# Reading the interface between a minibinder and a DUF4123 protein

The site on this target, a DUF4123 domain-containing protein from Photorhabdus, mixes hydrophobic side chains with arginines, aspartates and glutamines. A binder faces the problem of covering the greasy surface while compensating any polar groups it takes away from water.

Target sequence: MTEIETQINYDFSPDMINQQKVCLLTDLNTVFNQHNGQGLLMVDTAVFLDRRQEEWFPKAVLNHQPAAIPTQINHPRYASRYSPWLIPLDINRSEDAELLVLSVTQALQEADPAELITGRGRMVCGWLFSTSPVPVIAQHISMTAVQKLSSVQEIMLRFYDPAVNNAIWPILDSWQRSRLLGPLTDWLSG

Starting minibinder, 63 residues: MLYVRVYEFDDFVIIEFENDEGKPVFLMFPLDKPTVWLLSKEEAEEILEEFPPKSDTYRFEFQ

Here is the predicted structure of the unmutated complex.
């Protein structure tokens, strides 16, 4: 089982951004090929909806007309329409390979410290791989995002946000990491 | 093992835990927006001193 590879400390000069993009794409292509060219792009729908009118990446996703499968996070203070989407990609298809590249570009831009201080959130949550059907993965994400603290208290943990994942992943034990991944064999993020 | 202290407010929740260097990390989750803020220790202490909330320590089980 490949552990979640959370966000690396990126140098955001133009030359280093290009190098980081090549490195991340190389890693992603390796894992996609291990899964017959197939994987899932995960998009934070709440951030996506807030930005779709003015930003290039939401327009690119919509123009791609993906067969997006929504997750269904069930928390009383979290609108279900904000649950992340899973977008199946097959990189043997040129349009999907192009969207993969665009998603890497977006993910690296969102990791820029100047962007992080705006509090606008990260639209690209990462790339997921599994031998399980997509609805099983969607259900896993939906259930894992809601953490029960007591019989009467639940919180929404946005564990799929790369900023959150980077903060918590290093302190999880092997049991917690296994449960967080569930049916996933690989989870890469920018 | 991830153990957190949870501070619940009217408009947001703060969770606190120790990173692998033993330093506190504070994440704030606004209840009306799907965003997260990484608070400095100083920012979190200012909030917690002004509005001392109920808190408890929990273990996330991811189920």

All structures and outcomes here are computed rather than measured, and may be mistaken. Each step makes substitutions in the current lead, the best binder so far, and is judged against it.

## Step 1

Q: Binder loop residue Phe60 rests against target Gln147, Leu149, Ile155 and Leu157, and its backbone hydrogen-bonds to Gln176. Is Phe60 to Glu predicted to be beneficial, detrimental or neutral?

A: Detrimental, so Phe60 stays. No reliable bound structure emerges. A carboxylate is probably a poor replacement for a ring on this largely hydrophobic patch.

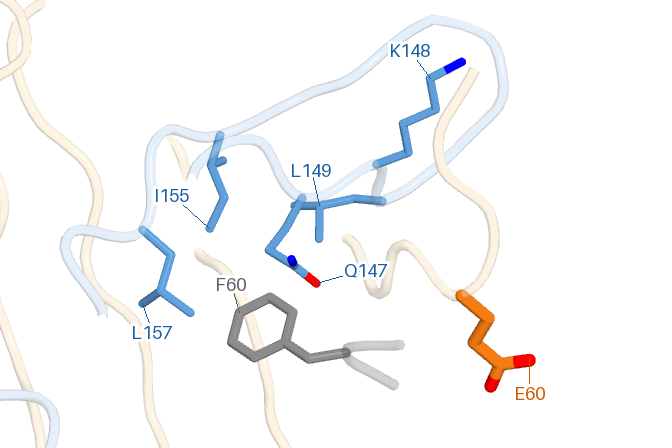
Phe60 to Glu overlaid on the earlier pose, with the old side chain gray, the new one orange, and target residues including Leu149, Ile155 and Leu157 blue. Dashes in these pictures mark polar contacts in a single prediction; the description keeps to bonds found in a majority of the models.

## Step 2

Q: Binder loop residue Tyr58 touches target Leu149 and hydrogen-bonds to Gln153. How does Tyr58 to Ala compare with the current lead in predicted affinity?

A: It matches the lead closely and is not adopted. Alanine still reaches target Leu149, and binder Glu8 gains a hydrogen bond to target Ser150. The ring and hydroxyl seem dispensable.

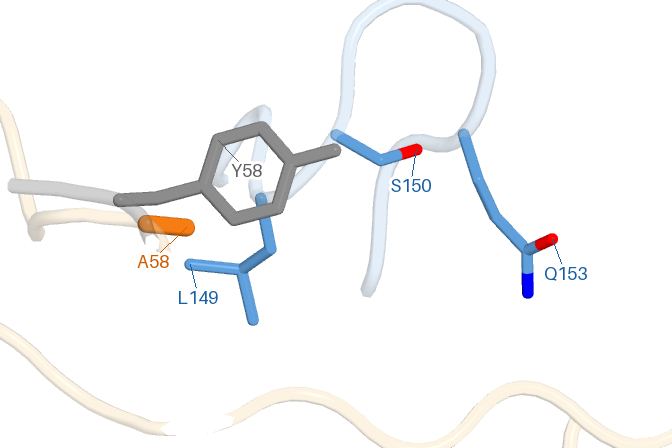
Tyr58 to Ala, with target Leu149, Ser150 and Gln153.

## Step 3

Q: Binder loop residue Leu2 contacts target Ile171 and Leu172, with a backbone hydrogen bond to Gln176. Would Leu2 to Tyr hurt the binder's grip?

A: No, binding is expected to hold steady, and the lead is unchanged. Tyrosine retains only target Ile171. New contacts elsewhere, including binder Phe60 with target Ile168, may compensate.

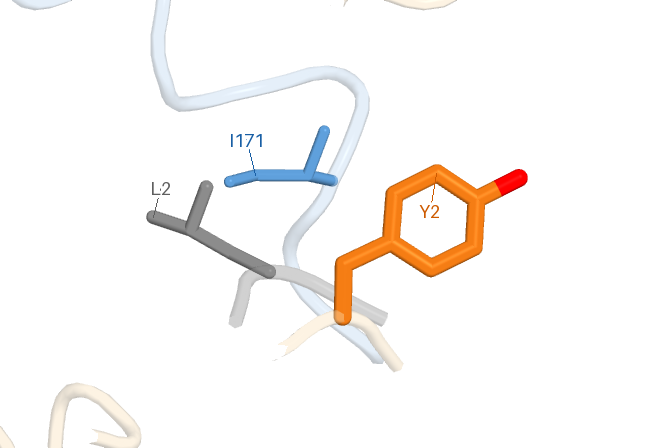
Leu2 to Tyr beside target Ile171, with the old binder overlaid on the new pose.

## Step 4

Q: Phe17, on the binder's second strand, lies against target Ala167, Ile168 and Ile171. In the binder's loops, Thr35 grazes target Gly119, Arg120 and Arg158, while Arg59 grazes target Asp173 and Gln176. How do Phe17 to Leu, Thr35 to Glu and Arg59 to Glu affect recognition?

A: Predicted recognition suffers, and the set is dropped. The variant cannot be placed reliably. Leucine may cover the hydrophobic helix less fully, but either new charge could also be responsible.

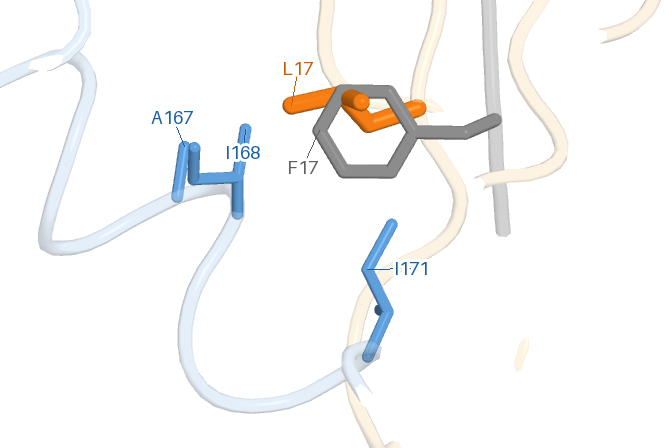
Phe17 to Leu, with target Ala167, Ile168 and Ile171.

## Step 5

Q: In the binder's loops, Lys33 has no lasting partner, while Phe62 contacts target Thr144, Gln147, Leu157, Leu172, Gln176, Arg179 and Leu180. Is Lys33 to Pro with Phe62 to Ile predicted to bind more strongly?

A: Yes, far more strongly, and it becomes the current lead. Pro33 meets target Arg51 and Tyr82, and neighbouring binder Asp32 hydrogen-bonds to that tyrosine. Ile62 keeps target Gln176, Arg179 and Leu180, adding a backbone hydrogen bond to Arg179. Proline may stiffen its loop and isoleucine may reseat the tail, though their contributions cannot be separated.

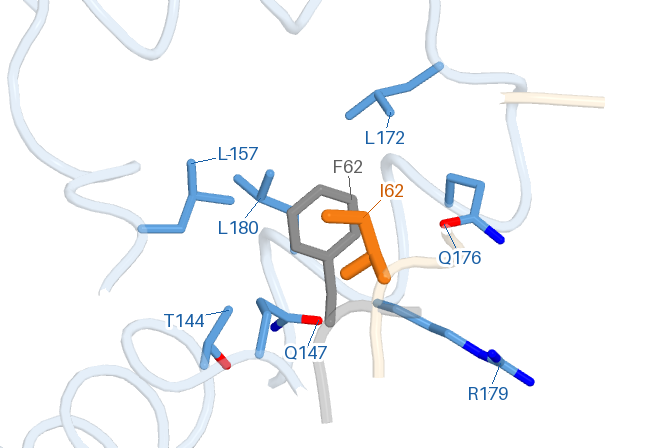
Phe62 to Ile, with target residues including Gln176, Arg179 and Leu180.

## Step 6

Q: Binder Leu2 touches target Ile171, third-strand Leu27 touches target Ala167, and the Thr35 backbone hydrogen-bonds to target Arg158. Taken together, are Leu2 to Met, Leu27 to Val and Thr35 to Arg beneficial, detrimental or neutral?

A: Strongly detrimental in the prediction, so none is kept. There is no dependable structure to inspect. Repulsion from target Arg158 is plausible, as is poorer packing without the leucines.

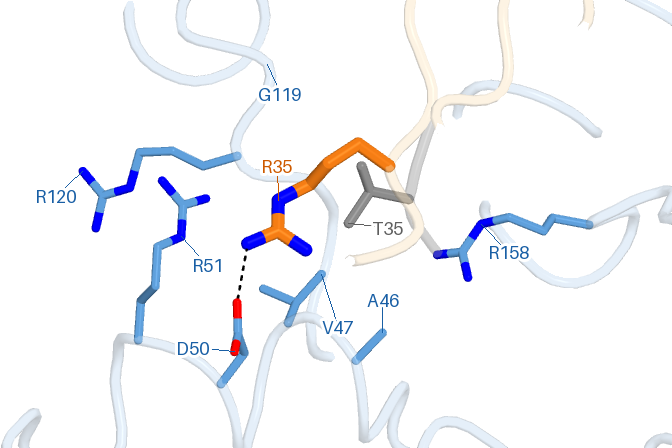
Thr35 to Arg, with target residues including Asp50, Arg51, Arg120 and Arg158.

## Step 7

Q: Binder Arg59 now only brushes target Leu149. How does Arg59 to Thr compare with the current lead in predicted affinity?

A: It outperforms the lead and replaces it. Threonine has no stable target partner, so local contacts do not explain the gain. The effect may be indirect: binder Met1 gains a backbone-to-backbone hydrogen bond with target Ile171 and contacts with Asp173 and Gln176, although some contacts elsewhere disappear.

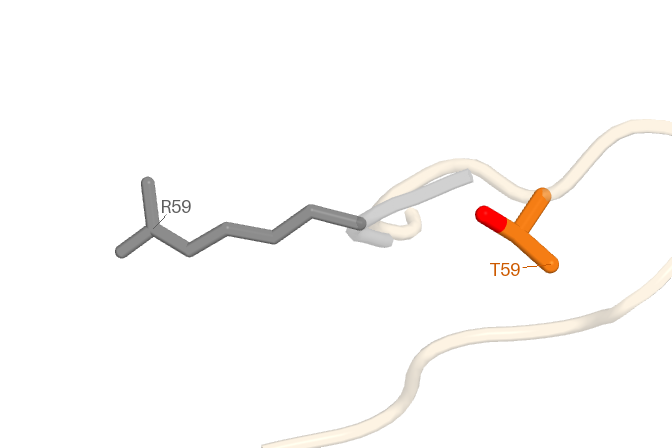
Arg59 to Thr, with the old binder overlaid on the new pose and no target residue close enough to draw.

## Step 8

Q: In the binder's loops, Val36 touches target Val164, Tyr58 touches target Leu149, Gln153 and Ile155, and Glu61 sits near the similarly charged target Asp173. What do Val36 to Thr, Tyr58 to Asp and Glu61 to Tyr do to recognition?

A: Predicted recognition improves, and all three carry forward. Thr36 keeps target Val164 and hydrogen-bonds to Arg158 and Asp161. Tyr61 lies against target Asp173 and Gln176, hydrogen-bonding to Asp173 and Arg179. Binder Asp58 makes no lasting contact. Adding a hydroxyl within valine's shape and relieving repulsion are both plausible benefits, but neither is tested alone.

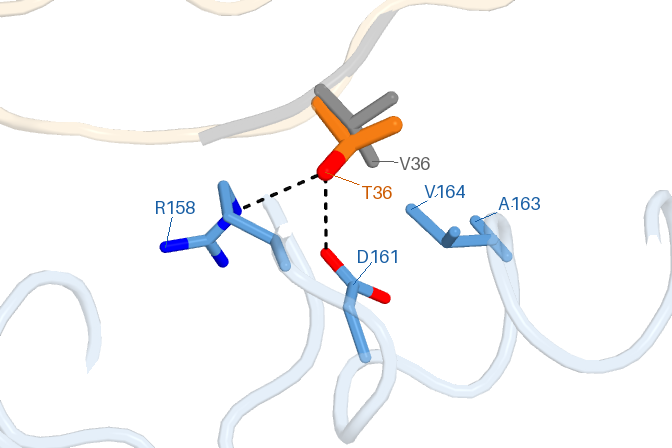
Val36 to Thr, with target Arg158, Asp161, Ala163 and Val164.

## Step 9

Q: On the binder's second strand, Val13 skims target Arg77, and Ile15 skims target Ile155 and Leu157. Binder Thr35 has its backbone bond to target Arg158. Would Val13 to Glu, Ile15 to Tyr and Thr35 to Lys hurt the grip?

A: Yes, they are predicted to weaken binding and are discarded. Glu13 forms a salt bridge with target Arg77, while Tyr15 and Lys35 hydrogen-bond to the target backbone at Met156 and Gly119, respectively. Losses elsewhere, including binder Leu2's bond to target Gln176, may outweigh these gains.

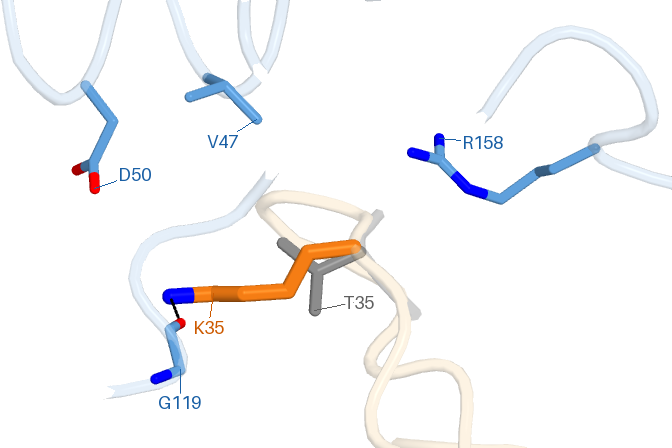
Thr35 to Lys, with target Val47, Asp50, Gly119 and Arg158.

## Step 10

Q: Binder loop residues Met1, Asp10 and Ile62 make backbone hydrogen bonds to target Ile171, Arg77 and Gln176, respectively. Met1 also touches target Asp173, and Ile62 target Gln147. Are Met1 to Leu, Asp10 to Glu and Ile62 to Met predicted to strengthen binding?

A: No, predicted binding is far weaker, and the lead stands. Glu10 and Met62 preserve the earlier contacts, with Met62 adding target Leu157, but Leu1 only grazes target Ile171 and Gln176. Binder Leu2 and Tyr61 also lose hydrogen bonds. A loosened N-terminus is a possible cause, though no substitution is isolated.

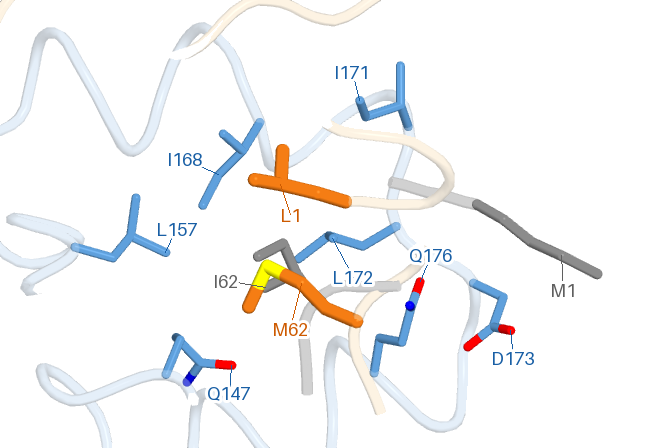
Ile62 to Met and Met1 to Leu, with target residues including Gln147, Leu157, Ile171 and Gln176.

## Step 11

Q: Binder Ile15 lightly touches target Ile155 and Leu157. Is Ile15 to Tyr alone beneficial, detrimental or neutral?

A: It is predicted to be strongly detrimental, so Ile15 stays. Tyrosine meets target Ile155 and again bonds to the Met156 backbone. As in step 9, however, binder Met1 loses target Asp173 and binder Leu2 loses its bond to target Gln176. Binder Phe29 also leaves target Leu157. The larger ring may wedge other parts of the interface apart.

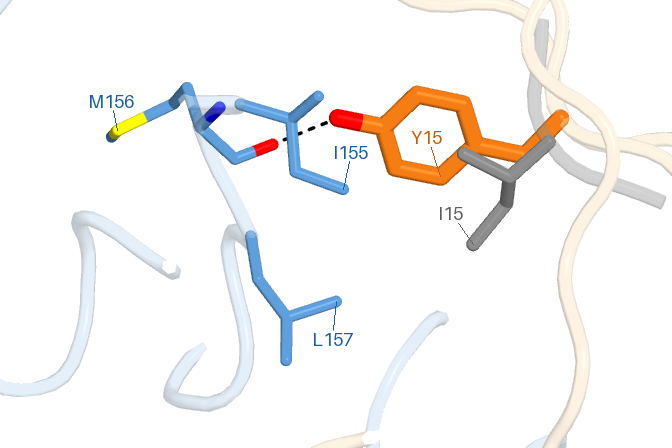
Ile15 to Tyr, with target Ile155, Met156 and Leu157.

## Step 12

Q: Lys23, on the binder's third strand, has no persistent target contact, while binder Tyr61 engages target Asp173, Gln176 and Arg179. How does Lys23 to Glu with Tyr61 to Asp compare with the current lead in predicted affinity?

A: It falls short and is set aside. Glu23 remains unengaged, while Asp61 hydrogen-bonds to target Gln176 and forms a salt bridge with Arg179. Losing the ring and returning negative charge near target Asp173 may cost more than these provide, although binder Glu23 could contribute.

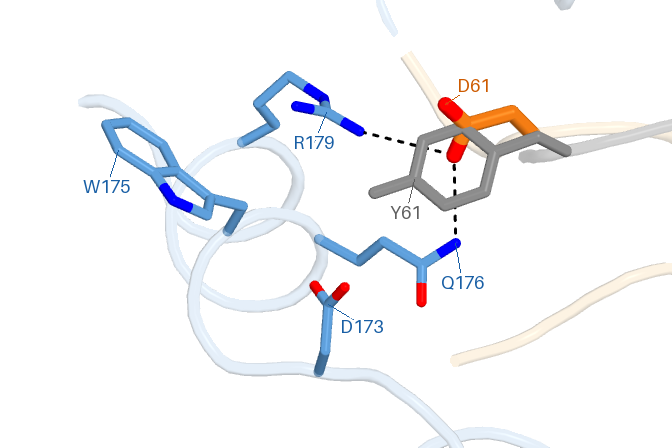
Tyr61 to Asp, with target Asp173, Trp175, Gln176 and Arg179.

## Step 13

Q: Binder loop residue Asp56 lacks a regular target partner, and the terminal Gln63 bonds through its backbone to target Gln147. Would Asp56 to Lys with Gln63 to Asn hurt the grip?

A: Yes, weaker binding is expected, so neither is kept. Asn63 preserves the bond, and Lys56 finds no partner. Binder Ile62 loses target Gln147, and binder Lys54 approaches target Arg77, suggesting indirect costs in packing and repulsion.

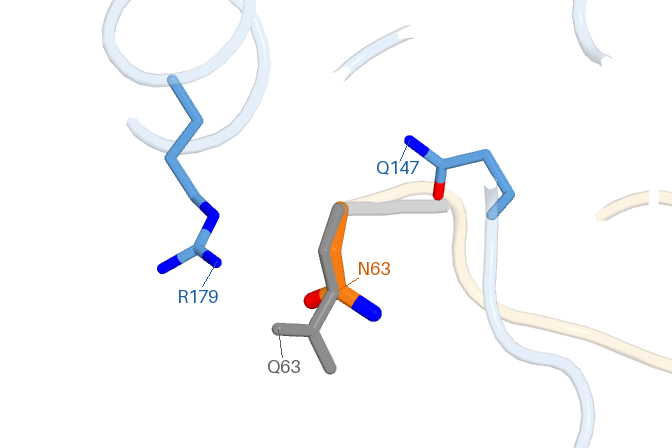
Gln63 to Asn, with target Gln147 and Arg179.

## Step 14

Q: Binder Pro33, Phe60 and Ile62 rest against target Tyr82, Leu149 and Gln147, respectively, and Ile62's backbone bonds to target Gln176. How do Pro33 to Met, Phe60 to Met and Ile62 to Ala affect recognition?

A: Predicted recognition suffers greatly, and the lead is retained. No trustworthy complex emerges. Losing loop rigidity and hydrophobic bulk together is a reasonable explanation, with each share unknown.

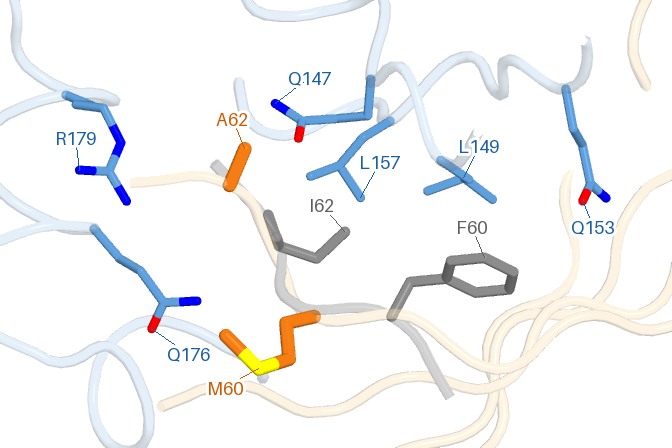
Ile62 to Ala and Phe60 to Met overlaid on the earlier pose, with target residues including Gln147, Leu149 and Gln176.

## Step 15

Q: Phe12, on the binder's second strand, makes no sustained target contact. Is Phe12 to Arg predicted to bind more strongly?

A: No, it is predicted to bind more weakly and is dropped. Arginine also makes no sustained contact, leaving no direct explanation. Binder Tyr61 loses its bond to target Asp173 and binder Ile62 leaves target Gln147, perhaps reflecting a shift in the fold or its seating.

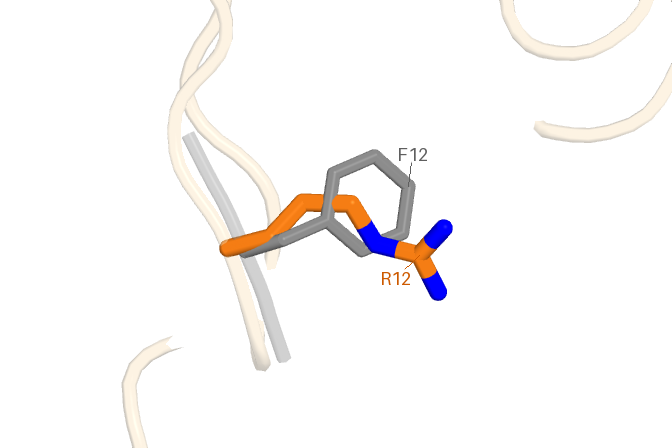
Phe12 to Arg, with no target residue close enough to draw.

## What the predictions favor

The best design comes from step 8 and is predicted to bind far better than the start. It carries Lys33 to Pro, Val36 to Thr, Tyr58 to Asp, Arg59 to Thr, Glu61 to Tyr and Phe62 to Ile.

Final sequence: MLYVRVYEFDDFVIIEFENDEGKPVFLMFPLDPPTTWLLSKEEAEEILEEFPPKSDTDTFYIQ

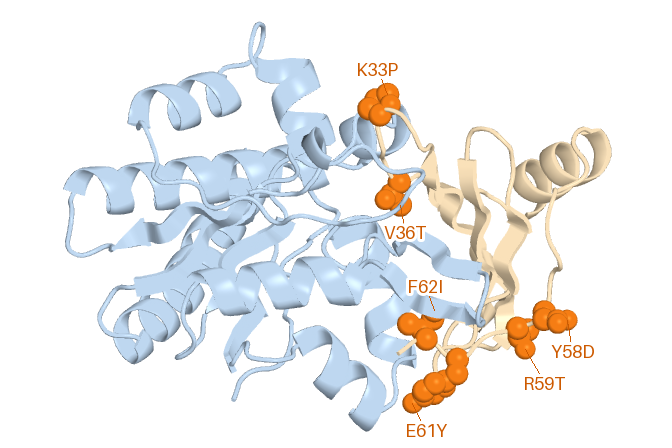
The final complex, with the target pale blue, the binder pale orange and side chains that differ from the start as orange spheres.

The predictions favor hydrophobic cover from binder Leu2 and Phe17 around target Ile168 and Ile171, binder Leu27 and Phe29 on target Val164, and binder Val6 and Phe60 on target Leu149. The binder's termini add backbone hydrogen bonds, with Met1 and Ile62 in the best arrangement.

Around that core, the favored combination places rigid Pro33 against target Tyr82, the small hydroxyl-bearing Thr36 by target Arg158 and Asp161, and neutral, aromatic Tyr61 by target Asp173 and Arg179. Support for each comes from grouped substitutions.

Single substitutions in the binder favor threonine over arginine at 59 and argue against glutamate at 60, tyrosine at 15 and arginine at 12. Grouped ones caution, less firmly, against charge at 35 and acids at 61. An added hydrogen bond or salt bridge does not ensure better predicted binding, so each needs weighing against the contacts lost elsewhere.